Client: A tryptophan in one of the target's loops has several nanobody side chains gathered around it. The target is a beta/gamma crystallin domain-containing protein from Actinoallomurus.

Its sequence is: MISVSRKPIKCAGIIAGAATLFMSLFSGPAFAINDVDCVSSDFLQIWYHDGEHSYESLCFANSGTIFPWGHNTIRWIDKVSTGNNDVIIHDDNRTDVYISRWNIVTYPNRPMATNHLTIQ

The starting nanobody is: EVQVVESGGGLVQPGGSLRLSCAASGFNFGSSFALLGWYRQAPGNQHERVAIISSSGRTDYPDSVKGRFTISRDNAKNTGYLQMNSLKSEDTAVYYCAAFDNNRIFDEYWGQGTQVTVSS

The two are predicted to dock like this:
Amino acid sequence: MISVSRKPIKCAGIIAGAATLFMSLFSGPAFAINDVDCVSSDFLQIWYHDGEHSYESLCFANSGTIFPWGHNTIRWIDKVSTGNNDVIIHDDNRTDVYISRWNIVTYPNRPMATNHLTIQ
Amino acid sequence: EVQVVESGGGLVQPGGSLRLSCAASGFNFGSSFALLGWYRQAPGNQHERVAIISSSGRTDYPDSVKGRFTISRDNAKNTGYLQMNSLKSEDTAVYYCAAFDNNRIFDEYWGQGTQVTVSS
């Protein structure tokens, strides 16, 4: 088993001309997928419902995998607008669904059942 | 009632230019964060996406038109545009404007189409 723990990256810089500039290549911000306000068609937007047909939407930005409702909660995805994102919807009952950027897909009769999604 | 209406099609010689317009009514491009797209269909073919523009102004084009076609939008006029330059006979098709209202789960709006014919 390989366990990866996240530690702060320490940049021990040796300042000798060009060396100062390249060391930041490994210490860039750790972008994690997060929910954002739905104020741009550039974002991944999903419309979903629970068992009461309550159509709500969430928007996401940045690469990564997110469990928007927690690991133990499934929702039914009715529509996906990928915006500027290549997306995987992890359907618990079927193979993963891949949707490339700038696509809008609806599922009026057979929504995907999922608890997590990935922006690639 | 939401409507989108295309205009600006016509007959043009190879190498020529046309500018198509897409006027929308019944919803506001800006406040709905609409994604706008242009699609075309030649006889015997399926619809092909030729341009999209997001609410933030990001654009995407397939290789077949990249560098020749430019999509734009004017949210104040509730209108989208497709500038088509260096037209080729293979660009002959009916061109459709589509607006995708990201505030609504099933609201995509298509125009009736405008014919573009590139012929000597």
């Amino acid at each position: 088993m390989i366990s990866v723990s996240r530690k702060p990256i320490k940049c021990a810089g040796i300042i000798a001309g060009a060396a100062t500039l390249f060391m930041s290549l490994f210490s860039g911000p750790a972008f994690a997928i997060n929910d954002v306000d739905c104020v741009s068609s550039d974002f991944l937007q999903i419309w979903y419902h629970d068992g009461e047909h309550s159509y709500e939407s969430l928007c996401f930005a940045n690469s990564g995998t997110i469990f928007p409702w927690g690991h133990n909660t499934i929702r039914w995805i009715d529509k996906v607008s990928t915006g500027n994102n290549d997306v995987i919807i992890h359907d618990d009952n079927r193979t993963d669904v891949y949707i490339s950027r700038w696509n809008i897909v609806t599922y009026p009769n057979r929504p995907m059942a999922t608890n997590h999604l990935t922006i690639q | 009632e939401v409507q989108v209406v295309e205009s600006g099609g016509g007959l043009v010689q190879p190498g020529g230019s046309l500018r198509l317009s897409c006027a929308a009514s019944g919803f506001n491009f800006g406040s709905s964060f609409a994604l706008l797209g242009w699609y075309r269909q030649a006889p015997g073919n399926q619809h092909e996406r030729v341009a999209i523009i997001s609410s933030s102004g990001r654009t995407d084009y397939p290789d077949s038109v990249k560098g020749r076609f430019t999509i734009s939008r004017d949210n104040a006029k509730n209108t989208g545009y497709l500038q088509m330059n260096s037209l080729k006979s293979e660009d002959t098709a009916v061109y459709y404007c589509a607006a995708f209202d990201n505030n609504r789960i099933f609201d995509e709006y298509w125009g009736q189409g405008t014919q573009v014919t590139v012929s000597s």

How do the two meet?

Consultant: That residue is target Trp102, touched by binder Leu35, Arg49, Ile52, Ser54, Arg58 and Asp60. The binder's CDR2 loop also hydrogen-bonds to target Ser41 and Asp42 in another loop, while CDR3 lies against the target's strands. Numbering is sequential along each chain, not an antibody scheme. All structures and binding changes here are computed, and none is measured. Each candidate is compared with the incumbent, the best design so far.

Client: What does I52R, in CDR2, do?

Consultant: It ranks far worse. Binder Ile52 rests against target Trp102, and with arginine the complex cannot be placed reliably. A long, charged side chain probably suits this spot beside the indole ring less than a compact hydrophobic one.

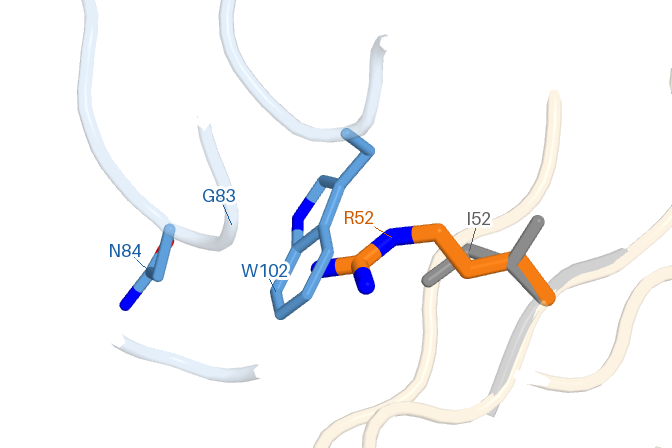
I52R laid onto the earlier pose, with the old side chain gray, the new one orange, and target Gly83, Asn84 and Trp102 blue. Dashes in these pictures mark polar contacts in a single prediction; the text follows the consensus of the predictions, so the two can differ.

Client: And S54T in CDR2 together with N102T in CDR3?

Consultant: That candidate is a far poorer predicted binder. In the incumbent, Ser54 hydrogen-bonds to target Asp42 and touches Trp102, while the backbone of binder Asn102 bonds to target Gln45. The candidate has no dependable pose, and this pair alone cannot show which replacement is responsible.

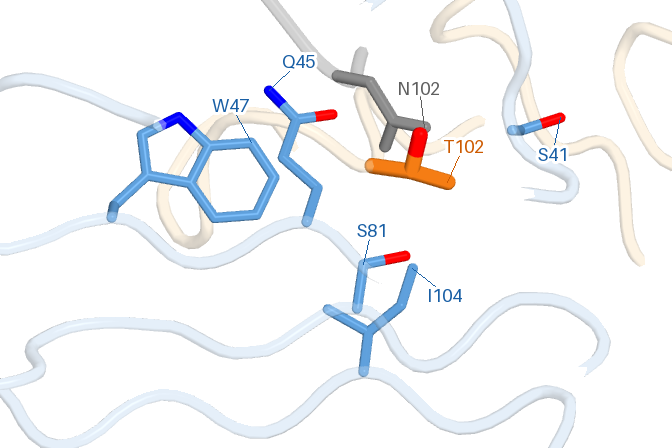
N102T laid onto the earlier pose, near target Ser41, Gln45, Trp47 and Ser81.

Client: What about S54T alone?

Consultant: It also ranks far worse, again without a settled pose. Threonine keeps the hydroxyl, so its extra methyl presumably crowds the space by target Asp42 and Trp102. This replacement suffices for a large loss, leaving the effect of N102T unknown.

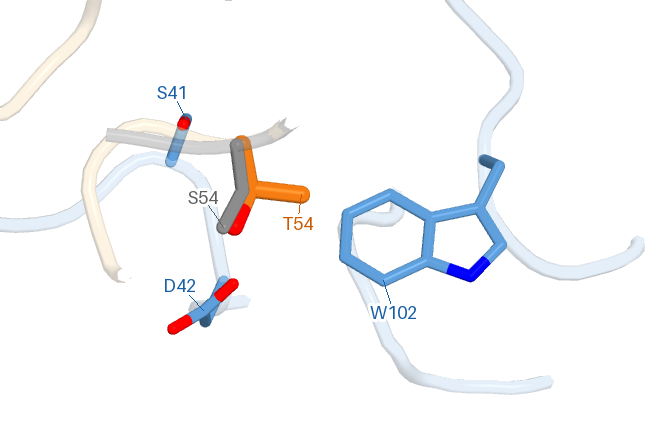
S54T laid onto the earlier pose, near target Ser41, Asp42 and Trp102.

Client: How does N102L fare?

Consultant: It ranks better and becomes the incumbent. Leucine keeps the backbone bond to target Gln45 and adds packing against Ser41, Trp47 and Ser81, likely filling space that asparagine uses poorly. The pose also shifts: binder Ala34 gains a backbone bond to target Ser41, and binder Phe33 leaves target Val39.

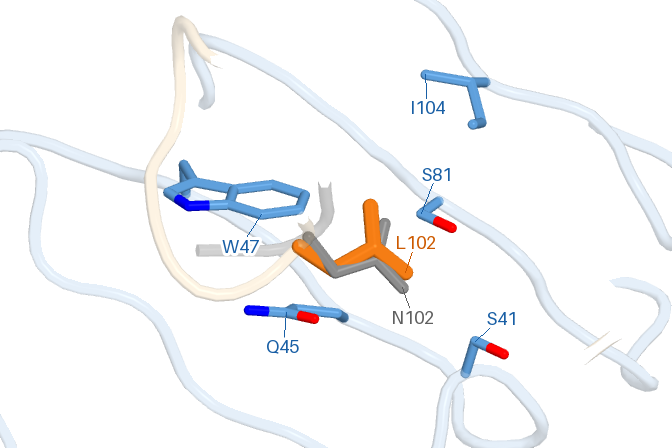
N102L among target Ser41, Gln45, Trp47 and Ser81.

Client: What happens with R58L, in CDR2?

Consultant: It ranks about the same, so the incumbent stays. Binder Arg58 forms a salt bridge with target Asp42 and leans on Trp102, whereas leucine simply packs against both. The charge appears dispensable.

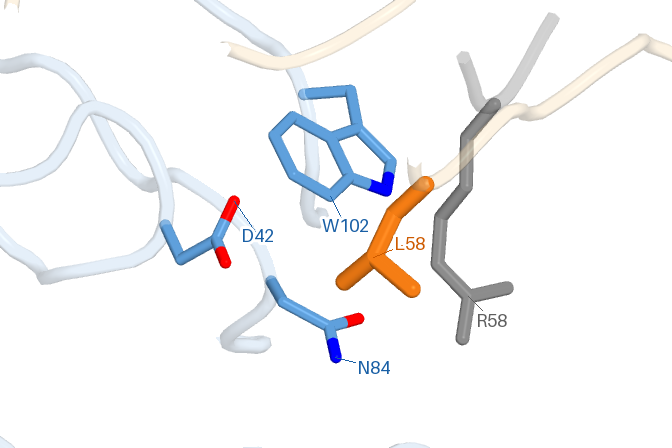
R58L beside target Asp42, Asn84 and Trp102.

Client: And R58Y?

Consultant: This is a poorer predicted binder. Tyrosine touches target Asn84 and Trp102 but gives up Asp42, and its rigid ring may fit awkwardly here. Binder Phe33 regains target Val39, and framework Arg49 bonds to the backbone of target Arg101, without making up the difference.

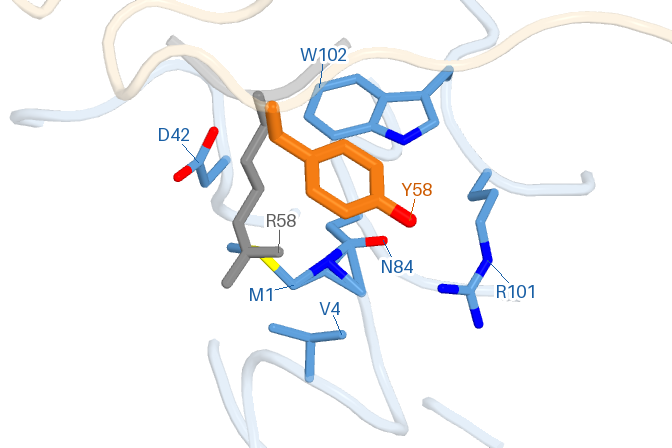
R58Y with target Asp42, Asn84, Arg101 and Trp102.

Client: Staying in CDR2, what about S55H?

Consultant: It ranks worse. Binder Ser55 hydrogen-bonds to target Ser41 through both backbone and side chain, and histidine leaves the pose uncertain. An imidazole ring is probably too large for such a close approach.

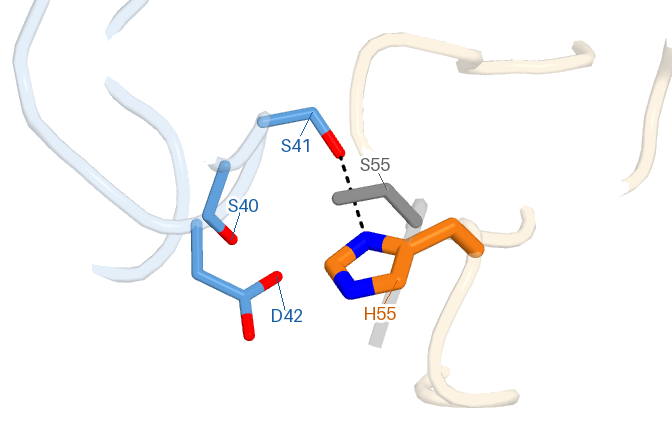
S55H beside target Ser40, Ser41 and Asp42.

Client: Suppose S55L comes with F106I, in CDR3?

Consultant: The pair ranks far worse, with no trustworthy pose. Leucine lacks the hydroxyl that binder Ser55 offers target Ser41, and isoleucine removes the ring that binder Phe106 rests on target Tyr55. Either loss could matter, and their shares cannot be separated.

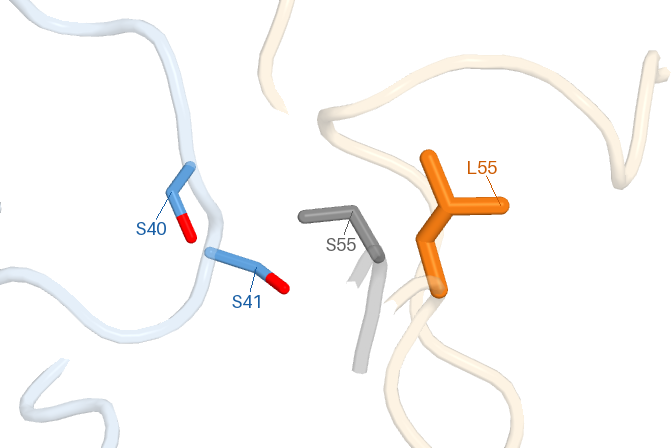
S55L beside target Ser40 and Ser41.

Client: How about D60V, at the end of CDR2?

Consultant: It is a far poorer predicted binder. Binder Asp60 lies against target Trp102, and the valine candidate cannot be positioned with confidence. That contact does not explain so large a loss, since valine could in principle pack against a ring too.

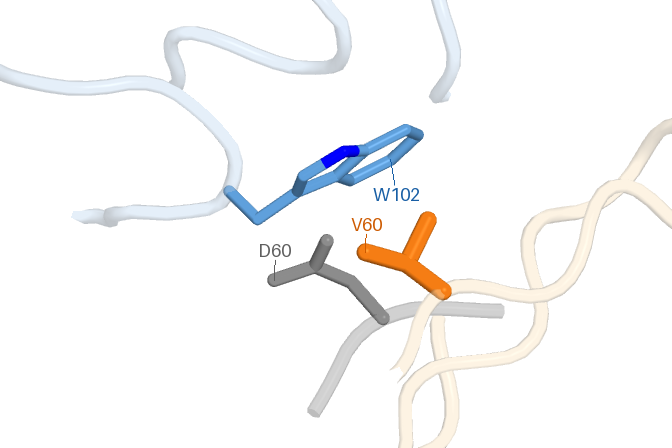
D60V next to target Trp102.

Client: What comes of R58S with I105P, in CDR3?

Consultant: The ranking is essentially unchanged, and neither is kept. Binder Ser58 trades the salt bridge for a hydrogen bond to target Asp42 and still touches Trp102. Proline retains isoleucine's packing against target Trp47 and Tyr55 and the backbone bond to Lys79, though it stops packing against that lysine. Elsewhere, binder Arg49 gains a bond to target Arg101, while binder Leu102 loses its bond to target Gln45.

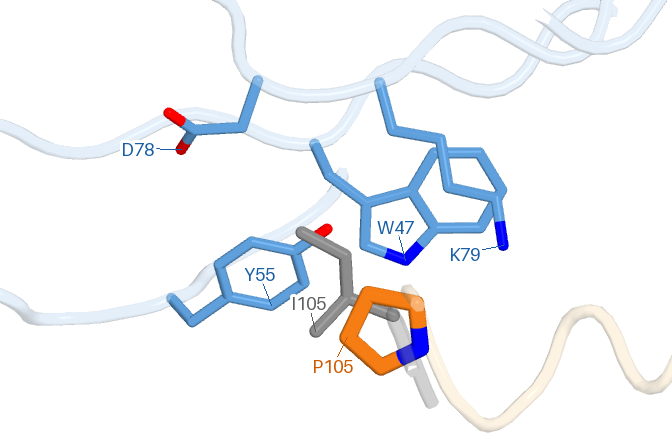
I105P with target Trp47, Tyr55, Asp78 and Lys79.

Client: And S56L, back in CDR2?

Consultant: That one ranks worse. Binder Ser56 hydrogen-bonds to target Asp42, and no reliable pose emerges with leucine. The likely cost is putting hydrocarbon beside a carboxylate that had a polar partner.

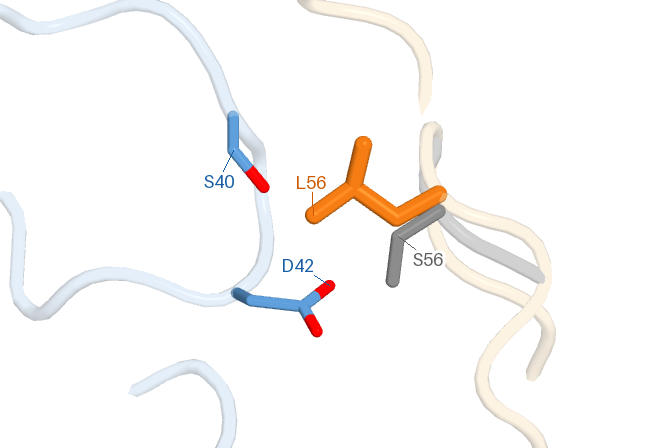
S56L beside target Ser40 and Asp42.

Client: What do R104S and E108D do together in CDR3?

Consultant: They give a better predicted binder, and both pass into the new incumbent. Binder Glu108 has no steady target contact, whereas the shorter Asp108 forms a salt bridge with target Lys79. Binder Arg104 only grazes target Trp47, and serine only brushes Trp47 and Lys79. The salt bridge is a plausible cause, but neither replacement is seen alone.

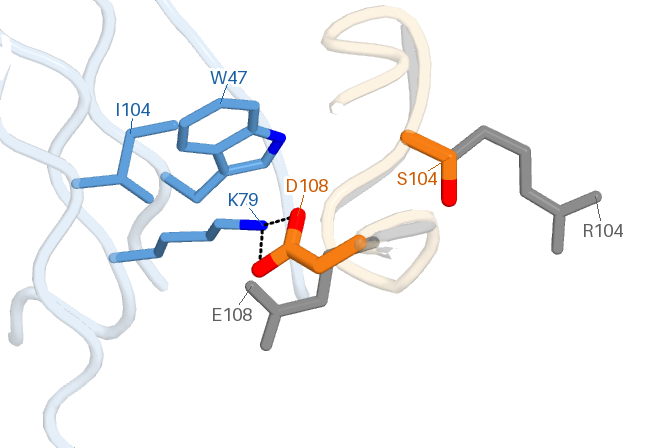
E108D and R104S with target Trp47, Lys79 and Ile104.

Client: Where does I105R land?

Consultant: It ranks worse. Binder Ile105 packs against target Trp47, Tyr55 and Lys79 and makes a backbone bond to that lysine, while arginine holds no lasting contact. The pose shifts, and binder Phe106 loses target Tyr55 as binder Phe33 regains target Val39. Given proline's showing, this aromatic patch seems to prefer a nonpolar partner.

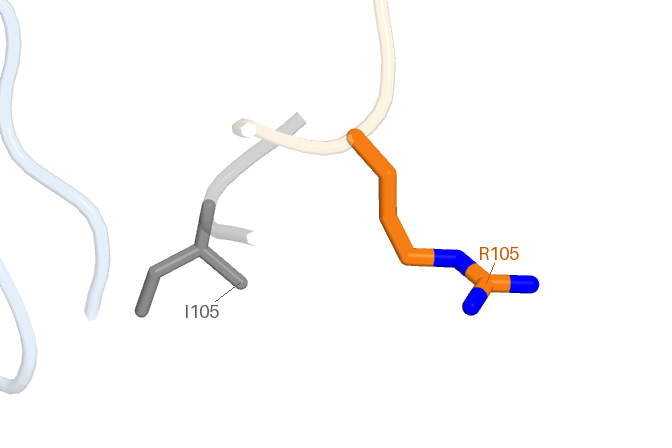
I105R, with the old binder laid onto the new pose and no target residue close enough to draw.

Client: What about R58G combined with S104R?

Consultant: This candidate ranks far worse. In the incumbent, Arg58 lies against target Asn84 and Trp102, and glycine keeps neither contact. The restored binder Arg104 merely skims target Trp47. Uncovering Trp102 or loosening CDR2 could explain the drop, but the replacements are not separated.

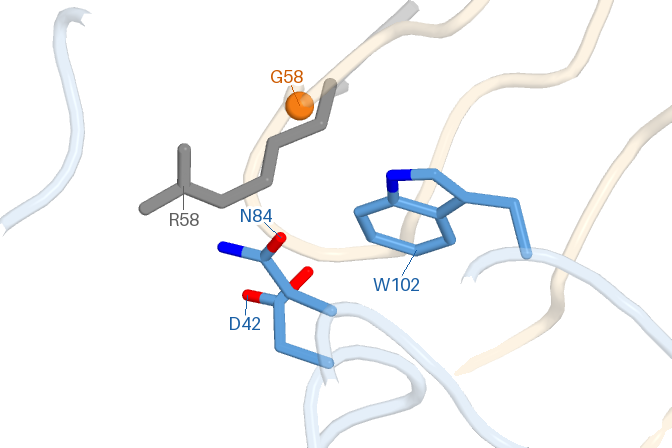
R58G beside target Asp42, Asn84 and Trp102.

Client: How does A34P, in CDR1, compare?

Consultant: It is a poorer predicted binder. Alanine and proline both make the backbone bond to target Ser41, so the contacts offer no explanation. Proline may strain the loop.

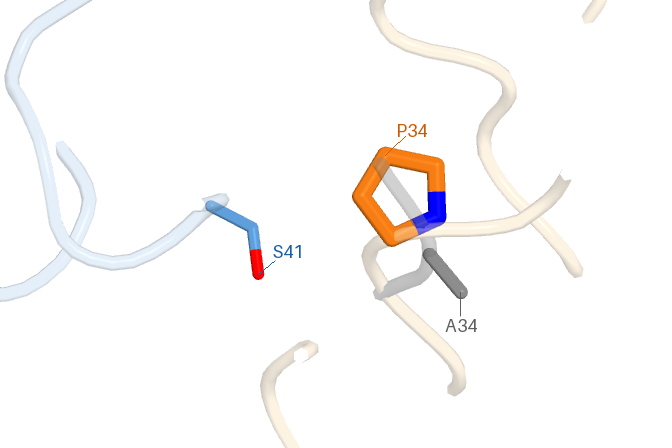
A34P next to target Ser41.

Client: And R58S by itself?

Consultant: It ranks about level with the incumbent, which stays. Serine gives up target Asn84, keeps Trp102 and hydrogen-bonds to Asp42, again suggesting that arginine is optional. Binder Phe33 picks up target Val39, while binder Ala34 loses its bond to target Ser41.

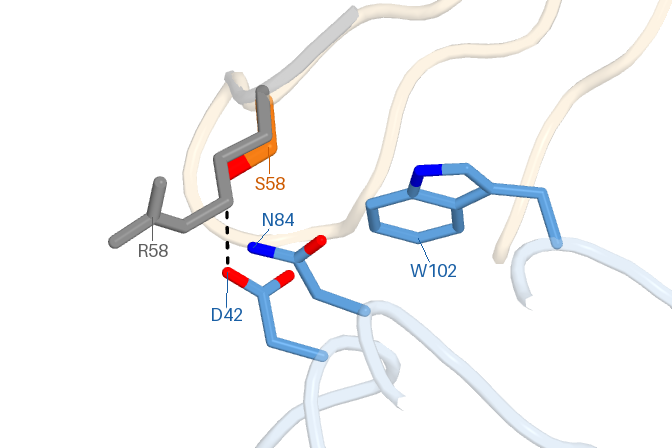
R58S with target Asp42, Asn84 and Trp102.

Client: What does L102Y do in CDR3?

Consultant: It ranks worse. Tyrosine keeps leucine's packing against target Ser41, Trp47 and Ser81 and adds a hydrogen bond to Ser81, but loses the backbone bond to Gln45. Binder Ala34 also lets go of target Ser41, and binder Ile105 of target Lys79, although binder Phe33 reaches target Val39. The large ring probably displaces neighboring parts of the interface.

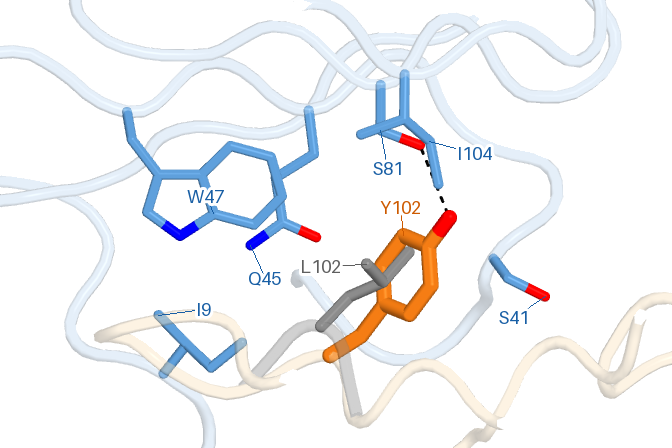
L102Y, with the old binder laid onto the new pose, near target Ser41, Gln45, Trp47 and Ser81.

Client: And L102H?

Consultant: It is a comparable predicted binder, so leucine stays. Histidine loses target Trp47 but keeps Ser41, Ser81 and the backbone bond to Gln45, adding packing against Gln45 and a hydrogen bond to Ser81. Binder Phe33 touches target Val39 and takes over from binder Ala34 in bonding to target Ser41, while binder Leu35 loses target Ile104. Fit may matter more here than hydrophobicity.

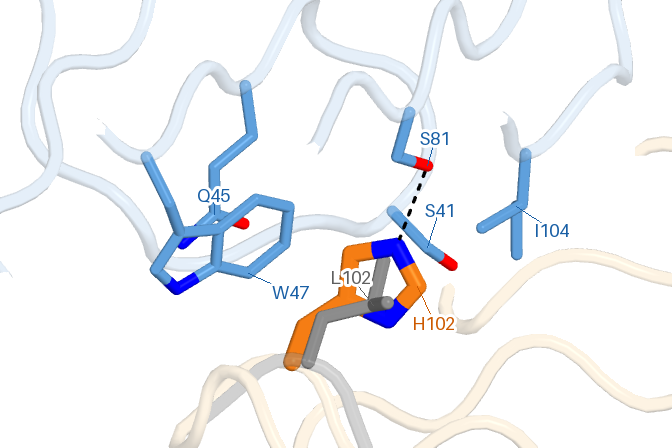
L102H among target Ser41, Gln45, Trp47, Ser81 and Ile104.

Client: What about F33N, in CDR1?

Consultant: It ranks better and becomes the incumbent. Binder Phe33 hardly reaches target Cys38, whereas asparagine hydrogen-bonds to the backbones of target Cys38 and Ser41, and to Gln45. A small amide seems to suit these polar groups, to which a phenyl ring offers little.

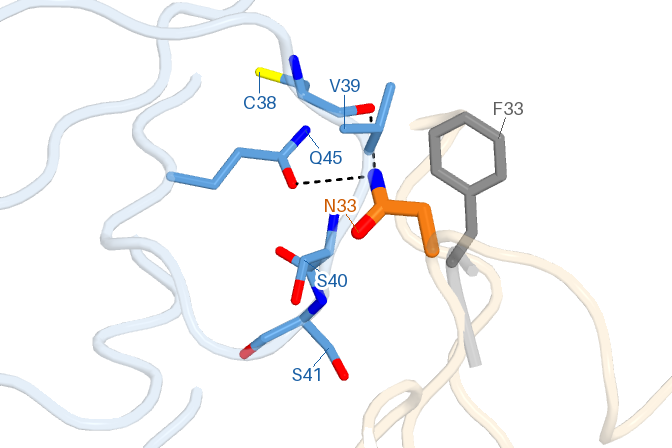
F33N with target Cys38, Val39, Ser40, Ser41 and Gln45.

Client: Which design comes out best overall?

Consultant: The one carrying F33N, N102L, R104S and E108D. It ranks far better than the start, and its interface is predicted with confidence.

Its sequence is: EVQVVESGGGLVQPGGSLRLSCAASGFNFGSSNALLGWYRQAPGNQHERVAIISSSGRTDYPDSVKGRFTISRDNAKNTGYLQMNSLKSEDTAVYYCAAFDLNSIFDDYWGQGTQVTVSS

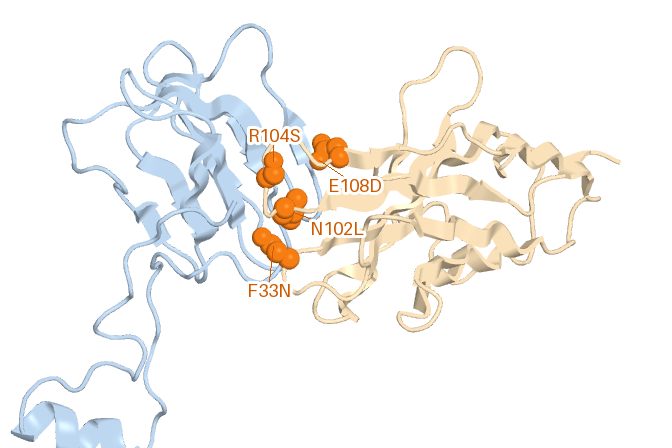
The whole final complex, with the target pale blue, the binder pale orange and the side chains that differ from the start as orange spheres.

Client: So what does this target want from a binder?

Consultant: The predictions favor keeping target Trp102 surrounded by binder Leu35, Arg49, Ile52, Ser54 and Asp60. Binder position 58 is more permissive, accepting arginine, leucine or serine. Along the target loop from Cys38 to Asp42, they favor small hydrogen-bonding side chains, namely binder Asn33, Ser54, Ser55 and Ser56.

On the strands, they favor a medium-sized residue such as leucine or histidine at binder position 102, and nonpolar ones such as binder Ile105 and Phe106 against the target's Trp47 and Tyr55 patch. Binder Asp108, facing target Lys79, is favored in company with binder Ser104.

In the binder, they argue against enlarging the serines at 54 to 56, even by a methyl at 54, and against arginine at 52 or 105, tyrosine at 58 or 102, valine at 60 and proline at 34. Glycine at 58 is suspect too, though it appears only in a pair.